An aspartate in a loop of Immunity protein 22 from Paenibacillus stood out in the binding site, where tyrosine, lysine and serine residues of the starting nanobody all converged on it. Other acidic residues and several aromatic rings surrounded it.

Target sequence: MDKDLTDESRVSLWLGSWSSEEAAQAYVEGSYTEDGDYVPSPFERDFAFRYDPDFIELNFKETPAADWESLLQGHSYDEEIIPAFMEEIGPLSRSFNTVILVYNLAYDAEHLRSGTAAGELEYIGQAAYD

Starting nanobody: QVKLEESGGGLVQAGRSLRLSCAASEHDRKIYALGWFRQAPGKERESVAVIKYFSGGTSYADSVKGRFTISRDNAKKTLYLQMNSLKPEDTAVYYCAAIKDKEYNVDSWGQGTQVTVSS

Folding the sequences together gives this model.
Amino acid sequence: MDKDLTDESRVSLWLGSWSSEEAAQAYVEGSYTEDGDYVPSPFERDFAFRYDPDFIELNFKETPAADWESLLQGHSYDEEIIPAFMEEIGPLSRSFNTVILVYNLAYDAEHLRSGTAAGELEYIGQAAYD
Amino acid sequence: QVKLEESGGGLVQAGRSLRLSCAASEHDRKIYALGWFRQAPGKERESVAVIKYFSGGTSYADSVKGRFTISRDNAKKTLYLQMNSLKPEDTAVYYCAAIKDKEYNVDSWGQGTQVTVSS
């Protein structure tokens, strides 16, 4: 809550396996009370951070993929971030159907995984994007 | 700076539709949002529609809600404004803009395209 993970040179990546696009979208949605108080999304709660919703990208795939190009092509700055994640992380060992990117944020890796009945999510890492 | 080129303007009758396009060819700077603005003769330039660069969230001026739709094709790097149910009050030069921050400071403007709606 008090930590500031903002870093305009970085993008942080999570990959997951979700039952549906709707379930994945609900996972990252925050809400507000009648009095206007913010209620963090399950994503924010499970990974113990805040992010600016203007900088999140989510993609759900009908067919899981295990390669960087299939997972990241079409995302903002994909020509920069695909090689950056390949260099930073190396090849992936399993397939995923859900991509979550948070730009301008360097996640501190406080929590590596989350899971619900509707899906699971793994923090993969971060990369430079510039 | 982002290079922006508008097209699709013209003369149309009230009640009809027009679609504006904006090629956003480059590149180099981090952009908070893309948007359409318009300026009628003797008036200040006003925001019409904005789309957040990453999230895709949209917002619209009250005068165009329900009639105009902003959208973006990332593969073609093109911003669109679909203008339905046009009114004479929509007559203006329309500009696309790259918005660099939440204060709506504009990084760059296109050259503008004239939309004239006749009654």
């Amino acid at each position: 809550m008090d930590k500031d993970l903002t870093d305009e040179s970085r993008v942080s990546l999570w990959l997951g396996s979700w039952s549906s696009e709707e379930a994945a979208q609900a996972y990252v949605e925050g809400s507000y009370t009648e009095d206007g108080d913010y209620v963090p999304s399950p994503f924010e709660r499970d990974f113990a951070f805040r992010y600016d919703p203007d900088f999140i990208e989510l993609n759900f795939k009908e067919t899981p993929a295990a390669d960087w190009e299939s997972l990241l092509q079409g995302h903002s700055y994909d020509e920069e971030i695909i090689p950056a994640f390949m260099e930073e992380i190396g090849p992936l060992s399993r397939s995923f159907n859900t991509v979550i990117l948070v730009y301008n944020l360097a996640y501190d890796a406080e929590h590596l995984r989350s899971g619900t009945a509707a899906g699971e999510l793994e923090y993969i890492g971060q990369a430079a994007y510039d | 700076q982002v290079k922006l080129e508008e097209s699709g303007g013209g003369l149309v009758q009230a009640g009809r539709s027009l679609r504006l396009s904006c090629a956003a060819s480059e590149h180099d700077r981090k952009i908070y949002a893309l948007g359409w603005f318009r300026q009628a003769p003797g008036k200040e330039r006003e925001s019409v529609a904005v789309i957040k660069y990453f999230s895709g969230g949209t917002s619209y001026a009250d005068s165009v809600k329900g009639r105009f739709t902003i959208s973006r094709d990332n593969a073609k790097k093109t911003l669109y404004l679909q203008m339905n149910s046009l009114k004479p009050e929509d007559t203006a030069v329309y500009y696309c803009a790259a918005i660099k921050d939440k204060e709506y400071n504009v990084d760059s403007w296109g050259q503008g395209t004239q939309v004239t709606v006749s009654s």

All structures were predicted, and every binding outcome was computed from their interfaces rather than measured. Residues are numbered sequentially along each chain, not by an antibody scheme, which makes that aspartate target D54. Each round made one substitution in the running best binder.

## Round 1: S55R

S55R replaced a CDR2 serine that lay against target D54 and shared a backbone hydrogen bond with it. The modeled complex suggested looser binding than in the starting design, which remained the running best. Arginine kept the backbone bond and also touched target P53, while the backbone of binder R29 gained a hydrogen bond to target Y77. These contacts did not explain the loss, although the position may have had little room for a long side chain.

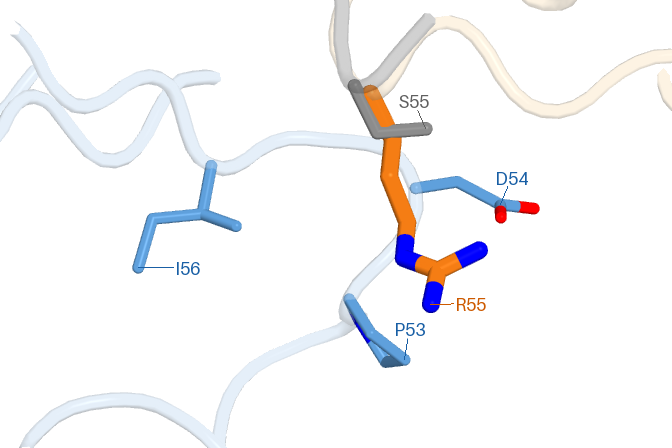
S55R beside target P53, D54 and I56, with the old side chain in gray, the new one in orange and target residues in blue. Each close-up shows one of several predicted models, with close polar atoms joined by dashes; a bond that most other predictions lack is treated as absent in the text.

## Round 2: F54Y

F54Y added a hydroxyl to the CDR2 ring that sat among target F55, E57, S76, Y77 and Y103. Predicted binding of the mutant was enhanced, and it became the running best. Tyrosine retained this packing and added a hydrogen bond to target Y77, the likely source of the gain.

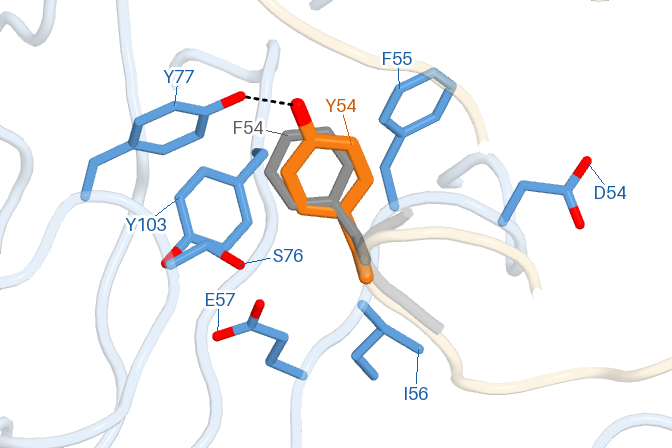
F54Y among target F55, E57, S76, Y77 and Y103.

## Round 3: Y32G

Y32G removed a CDR1 side chain that hydrogen-bonded to target D54 and rested on D54 and F55. Carrying it, the nanobody was predicted to be a far weaker binder than the running best, and Y32 stayed. The variant could not be placed reliably on the target. Loss of the ring and its hydroxyl, perhaps with added loop flexibility, was a plausible cause.

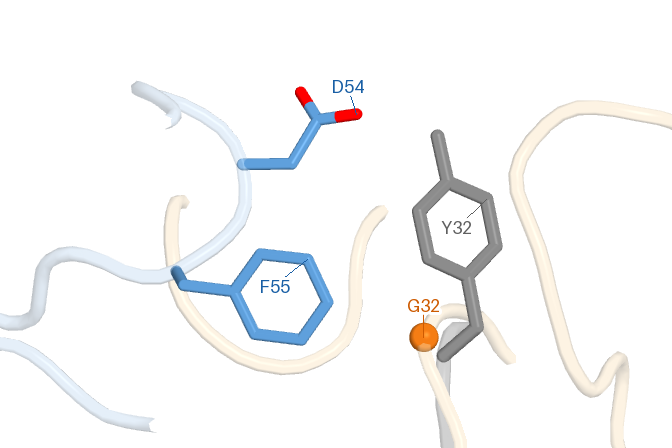
Y32G beside target D54 and F55.

## Round 4: Y53R

Y53R was examined at a CDR2 tyrosine that leaned on target S76 and Y77. Computed binding was essentially unaffected, and the substitution was not adopted. Arginine hydrogen-bonded to both residues and still packed against Y77, but binder N74 lost its hydrogen bonds to the backbone of target G74 and H75. The gains and losses may have offset each other.

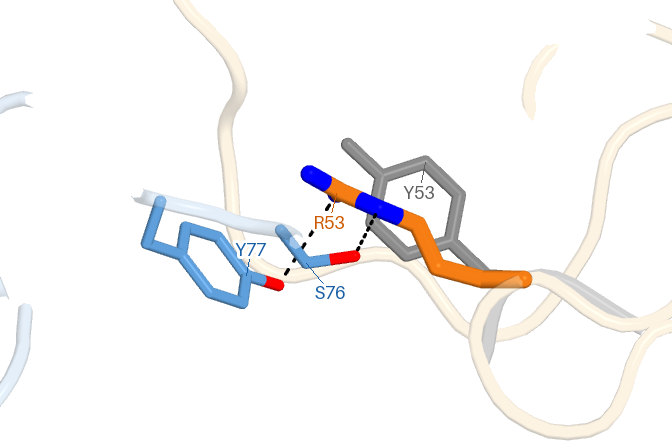
Y53R next to target S76 and Y77.

## Round 5: K102Y

K102Y replaced the CDR3 lysine that formed a salt bridge with target D52. The model indicated looser binding than in the running best, so K102 was retained. Tyrosine hydrogen-bonded to target D52 and packed against D52 and F55. These neutral contacts apparently did not make up for a positive charge beside an acidic loop.

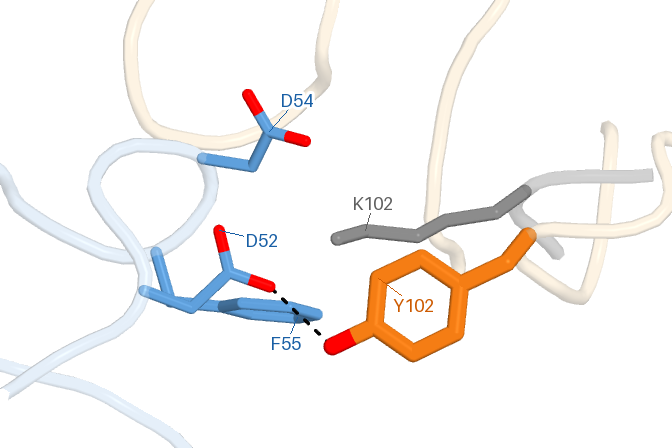
K102Y near target D52, D54 and F55.

## Round 6: Y54L

Y54L put a branched aliphatic residue in place of the CDR2 tyrosine that contacted target F55, E57, S76, Y77 and Y103 and hydrogen-bonded to Y77. The mutant's predicted binding was greatly diminished, and it was discarded. Leucine still touched target F55, E57 and Y103, but not S76 or Y77. Binder Y53 also lost contact with target S76, and binder N74 its bond to target H75, suggesting that leucine's shape disturbed the neighboring interface.

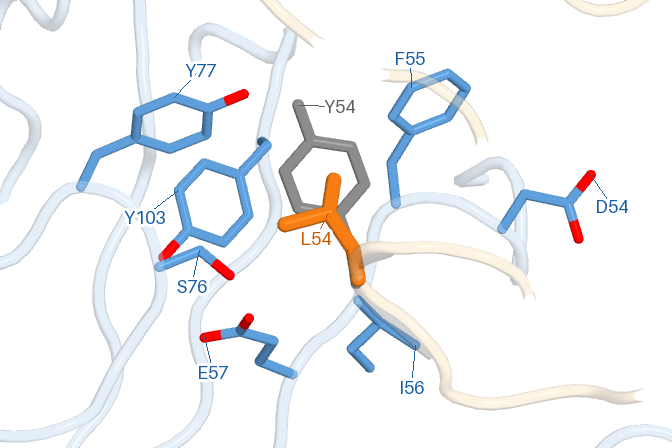
Y54L among target F55, E57, S76, Y77 and Y103.

## Round 7: Y53F

Y53F removed the hydroxyl from the CDR2 ring lying on target S76 and Y77. With this substitution, the nanobody was expected to bind about as well as the running best, which stayed unchanged. Phenylalanine made the same packing contacts, although binder N74 lost its bonds to the backbone of target G74 and H75. Neither the hydroxyl nor those bonds appeared to contribute much.

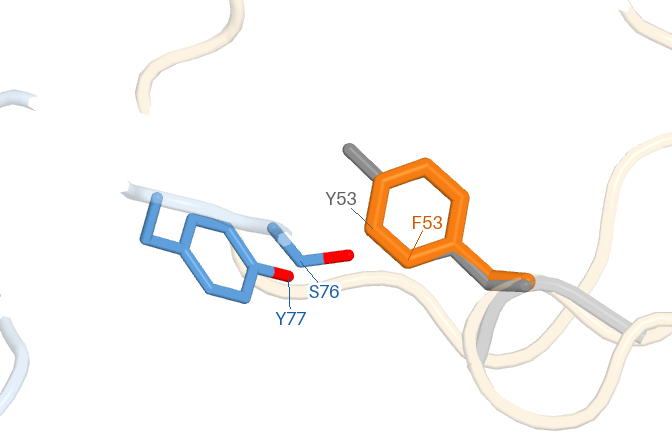
Y53F beside target S76 and Y77.

## Round 8: S55L

S55L enlarged the CDR2 serine, which in the running best touched target D54 and formed a backbone hydrogen bond with target I56. Modeling pointed to much looser binding, and serine was kept. No dependable binding geometry emerged. Together with the arginine result, this suggested that bulk was poorly tolerated where the two backbones met.

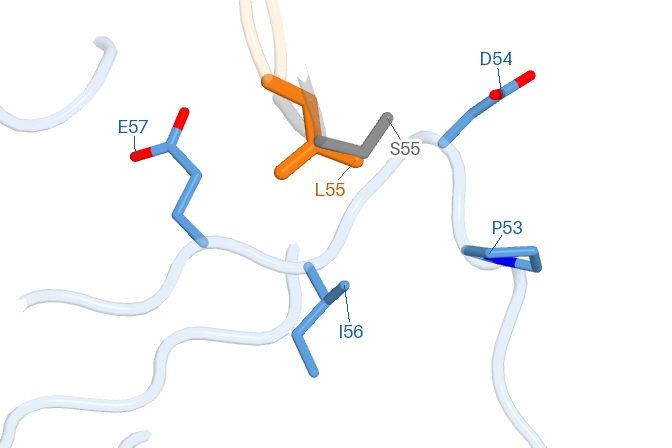
S55L near target P53, D54, I56 and E57.

## Round 9: Y32H

Y32H placed a smaller, more polar ring at the CDR1 position that hydrogen-bonded to target D54 and packed against D54 and F55. In this mutant, computed binding was diminished, and the running best stood. Histidine preserved the interactions with target D54 but lost F55. Binder S55 gained a backbone bond to target D54, while binder N74 lost its bond to target H75. As with glycine, the missing aromatic packing on F55 probably mattered.

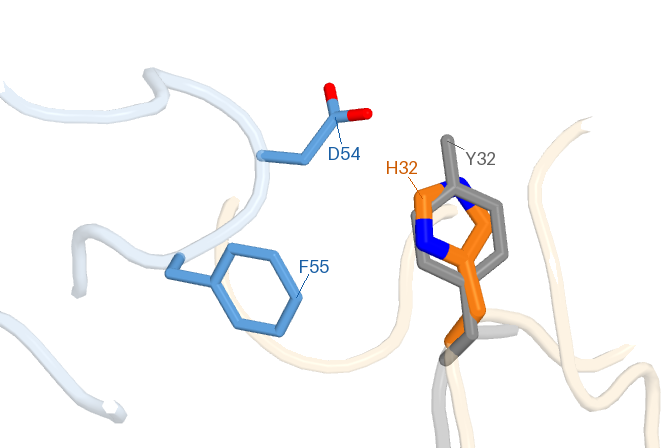
Y32H next to target D54 and F55.

## Round 10: Y54R

Y54R introduced a flexible, charged side chain where the CDR2 tyrosine bonded to target Y77 and also touched F55, E57, S76 and Y103. The nanobody carrying it was predicted to bind far more weakly and was set aside. Its position on the target was uncertain. Despite the nearby target E57, this largely aromatic pocket seemed ill suited to arginine.

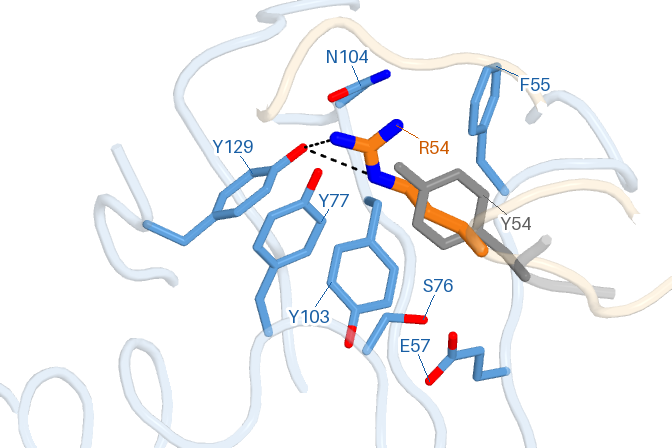
Y54R among target F55, E57, S76, Y77 and Y103.

## Round 11: Y54A

This round examined Y54A, which cut the same CDR2 tyrosine, nestled among target F55, E57, S76, Y77 and Y103, down to a methyl group. Predicted binding was diminished, and Y54 remained. Alanine reached only target F55 and Y103, and binder E26 came close to the like-charged target D78. Lost packing, the missing hydrogen bond and repulsion could all have contributed. The penalty was smaller than with leucine or arginine, so an ill-fitting side chain may have cost more than an empty space.

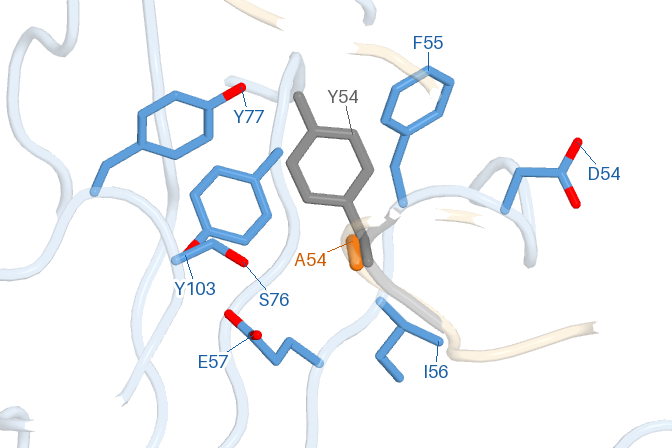
Y54A surrounded by target F55, E57, S76, Y77 and Y103.

## Round 12: K52Y

K52Y replaced the CDR2 lysine that lay against target D54 and formed a salt bridge with it. The prediction was for much looser binding than in the running best, and the substitution was dropped. The model gave no trustworthy arrangement of the complex. A rigid, neutral ring could not supply the charge pairing and may also have crowded the other binder residues around target D54.

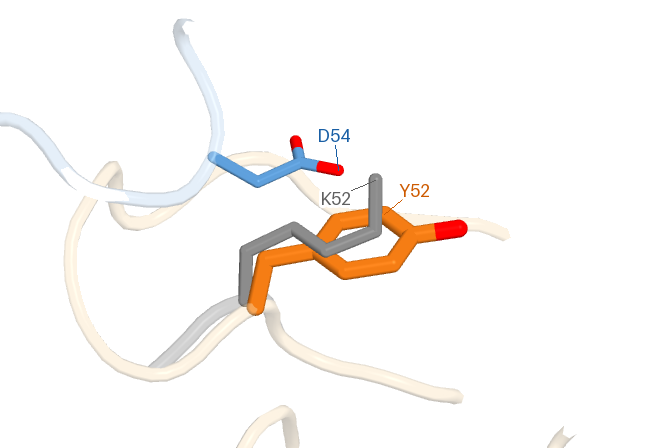
K52Y beside target D54.

## Round 13: Y53Q

Y53Q exchanged the CDR2 ring resting on target S76 and Y77 for a flexible amide. Modeled binding of the mutant was enhanced, and it became the running best, with F54Y retained. Glutamine gave up the packing and hydrogen-bonded to target S76. Binder K102 gained contact with target D54, while binder N74 lost its bond to target H75. Arginine had also bonded to S76 without a net benefit, so glutamine's smaller size or neutrality may have helped the surrounding residues settle.

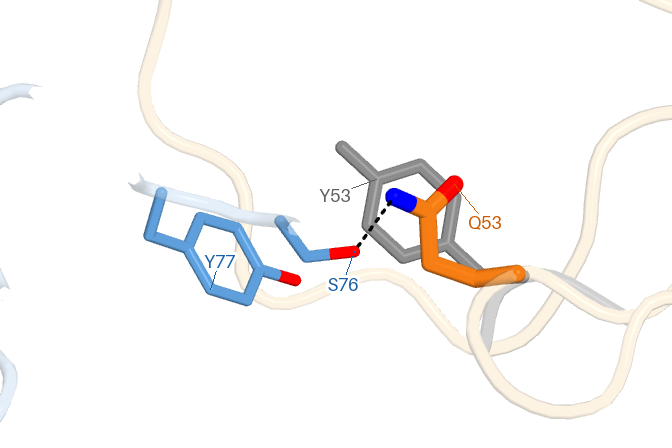
Y53Q next to target S76 and Y77.

## Round 14: K30N

K30N shortened and neutralized a CDR1 lysine that hydrogen-bonded to the backbone of target E8 and Y129 and lay along Y129 and D130. Carrying it, the nanobody was expected to be a far weaker binder than the running best, so K30 was kept. No reliable placement was found. Asparagine was probably too short to reach those backbone groups, and it lacked a charge to complement the acidic surroundings.

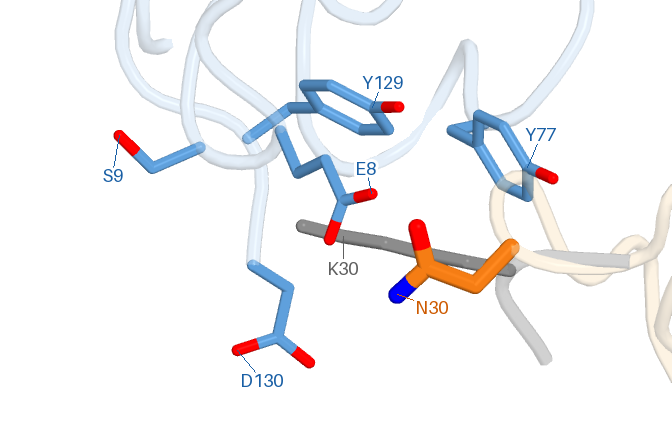
K30N, laid onto the earlier design's pose, near target E8, S9, Y77, Y129 and D130.

## Round 15: K30R

K30R was examined at the same CDR1 lysine, which bonded to the backbone of target E8 and Y129 and touched D130. Computed binding was diminished, and lysine again stayed. Arginine only grazed target E8 and Y77, although binder Y54 gained contact with target E57. Retaining the charge may have softened the loss relative to asparagine, but the broad guanidinium group apparently could not fit where lysine's amine did.

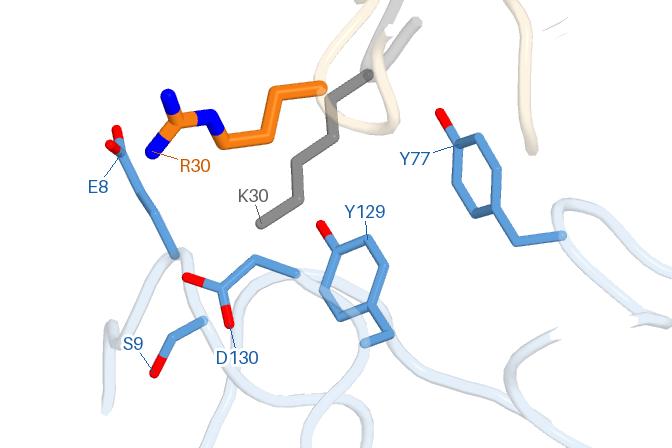
K30R near target E8, S9, Y77, Y129 and D130.

## Round 16: S55L

S55L was tried again, now alongside binder Q53, at the CDR2 serine that touched target D54 and paired with the backbone of target I56. The modeled complex suggested much looser binding than in the running best, and the substitution was rejected. Leucine kept the backbone bond but packed against target I56 instead of D54, and binder Y54 gained contact with target E57. The contacts alone did not account for so large a loss, though it was consistent with a preference for a small residue.

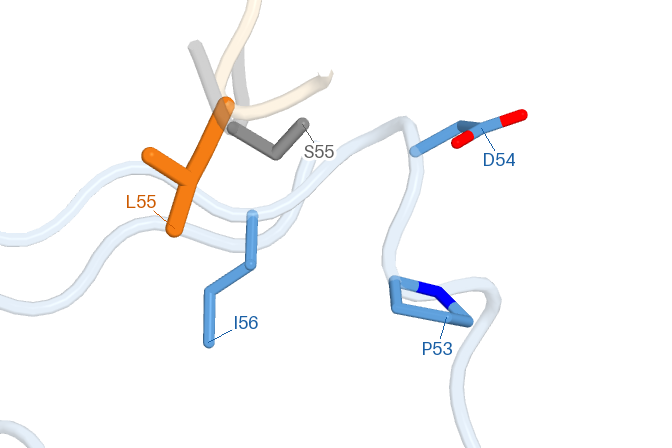
S55L beside target P53, D54 and I56.

## Round 17: Y54P

Y54P replaced the CDR2 tyrosine that now packed against target D54, F55, S76, Y77 and Y103 and hydrogen-bonded to Y77. Predicted binding of this mutant was greatly diminished, leaving the running best unchanged. The complex could not be modeled with confidence. Proline removed the aromatic ring and may also have distorted the backbone next to binder S55.

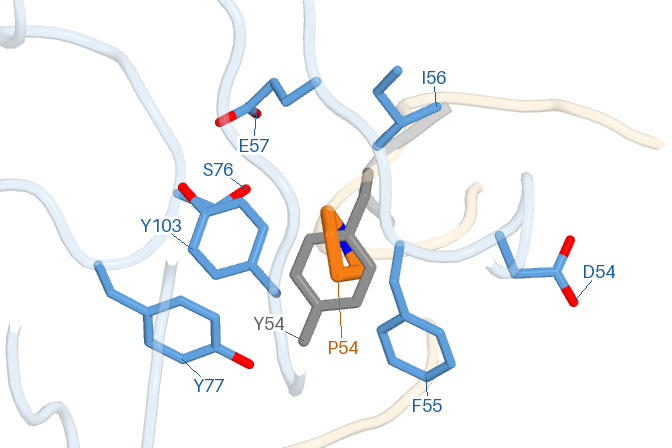
Y54P among target D54, F55, S76, Y77 and Y103.

## The final design

The best design overall carried F54Y and Y53Q, both in CDR2. It was predicted to bind far better than the starting nanobody, although its interface was modeled with only moderate confidence.

Final sequence: QVKLEESGGGLVQAGRSLRLSCAASEHDRKIYALGWFRQAPGKERESVAVIKQYSGGTSYADSVKGRFTISRDNAKKTLYLQMNSLKPEDTAVYYCAAIKDKEYNVDSWGQGTQVTVSS

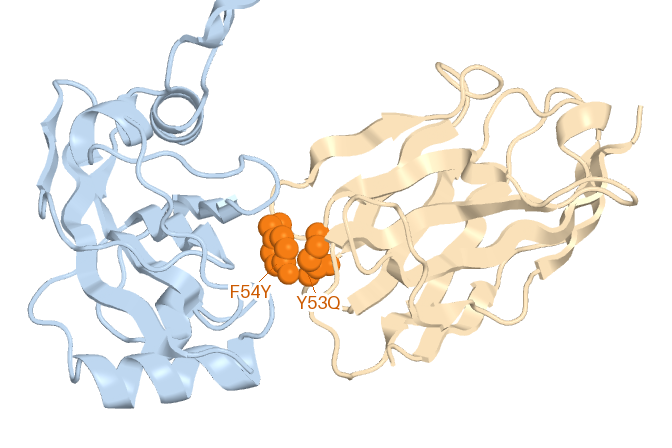
The whole final complex, with the target in pale blue, the binder in pale orange and the side chains that differ from the start as orange spheres.

## What the target wanted from a binder

The predictions favored positive charge and aromatic packing around the target's acidic loop. Binder K52 formed a salt bridge with target D54, and binder K102 paired with both D52 and D54 in the final model. Binder Y32 combined a hydrogen bond to target D54 with packing on F55. Binder position 30 favored lysine, which reached the backbone of target E8 and Y129 as even arginine did not.

In CDR2, position 54 favored a tyrosine, which sat among target F55, Y77 and Y103 and hydrogen-bonded to Y77. Position 55 favored a small serine, allowing close pairing with the target backbone. Position 53 was the most tolerant of those tested: tyrosine, phenylalanine and arginine were about equivalent, and a glutamine bonded to target S76 did best.

The predictions argued against trading the interface lysines for neutral residues, shrinking the ring at binder position 32, placing a nonaromatic residue at 54 or adding bulk at 55.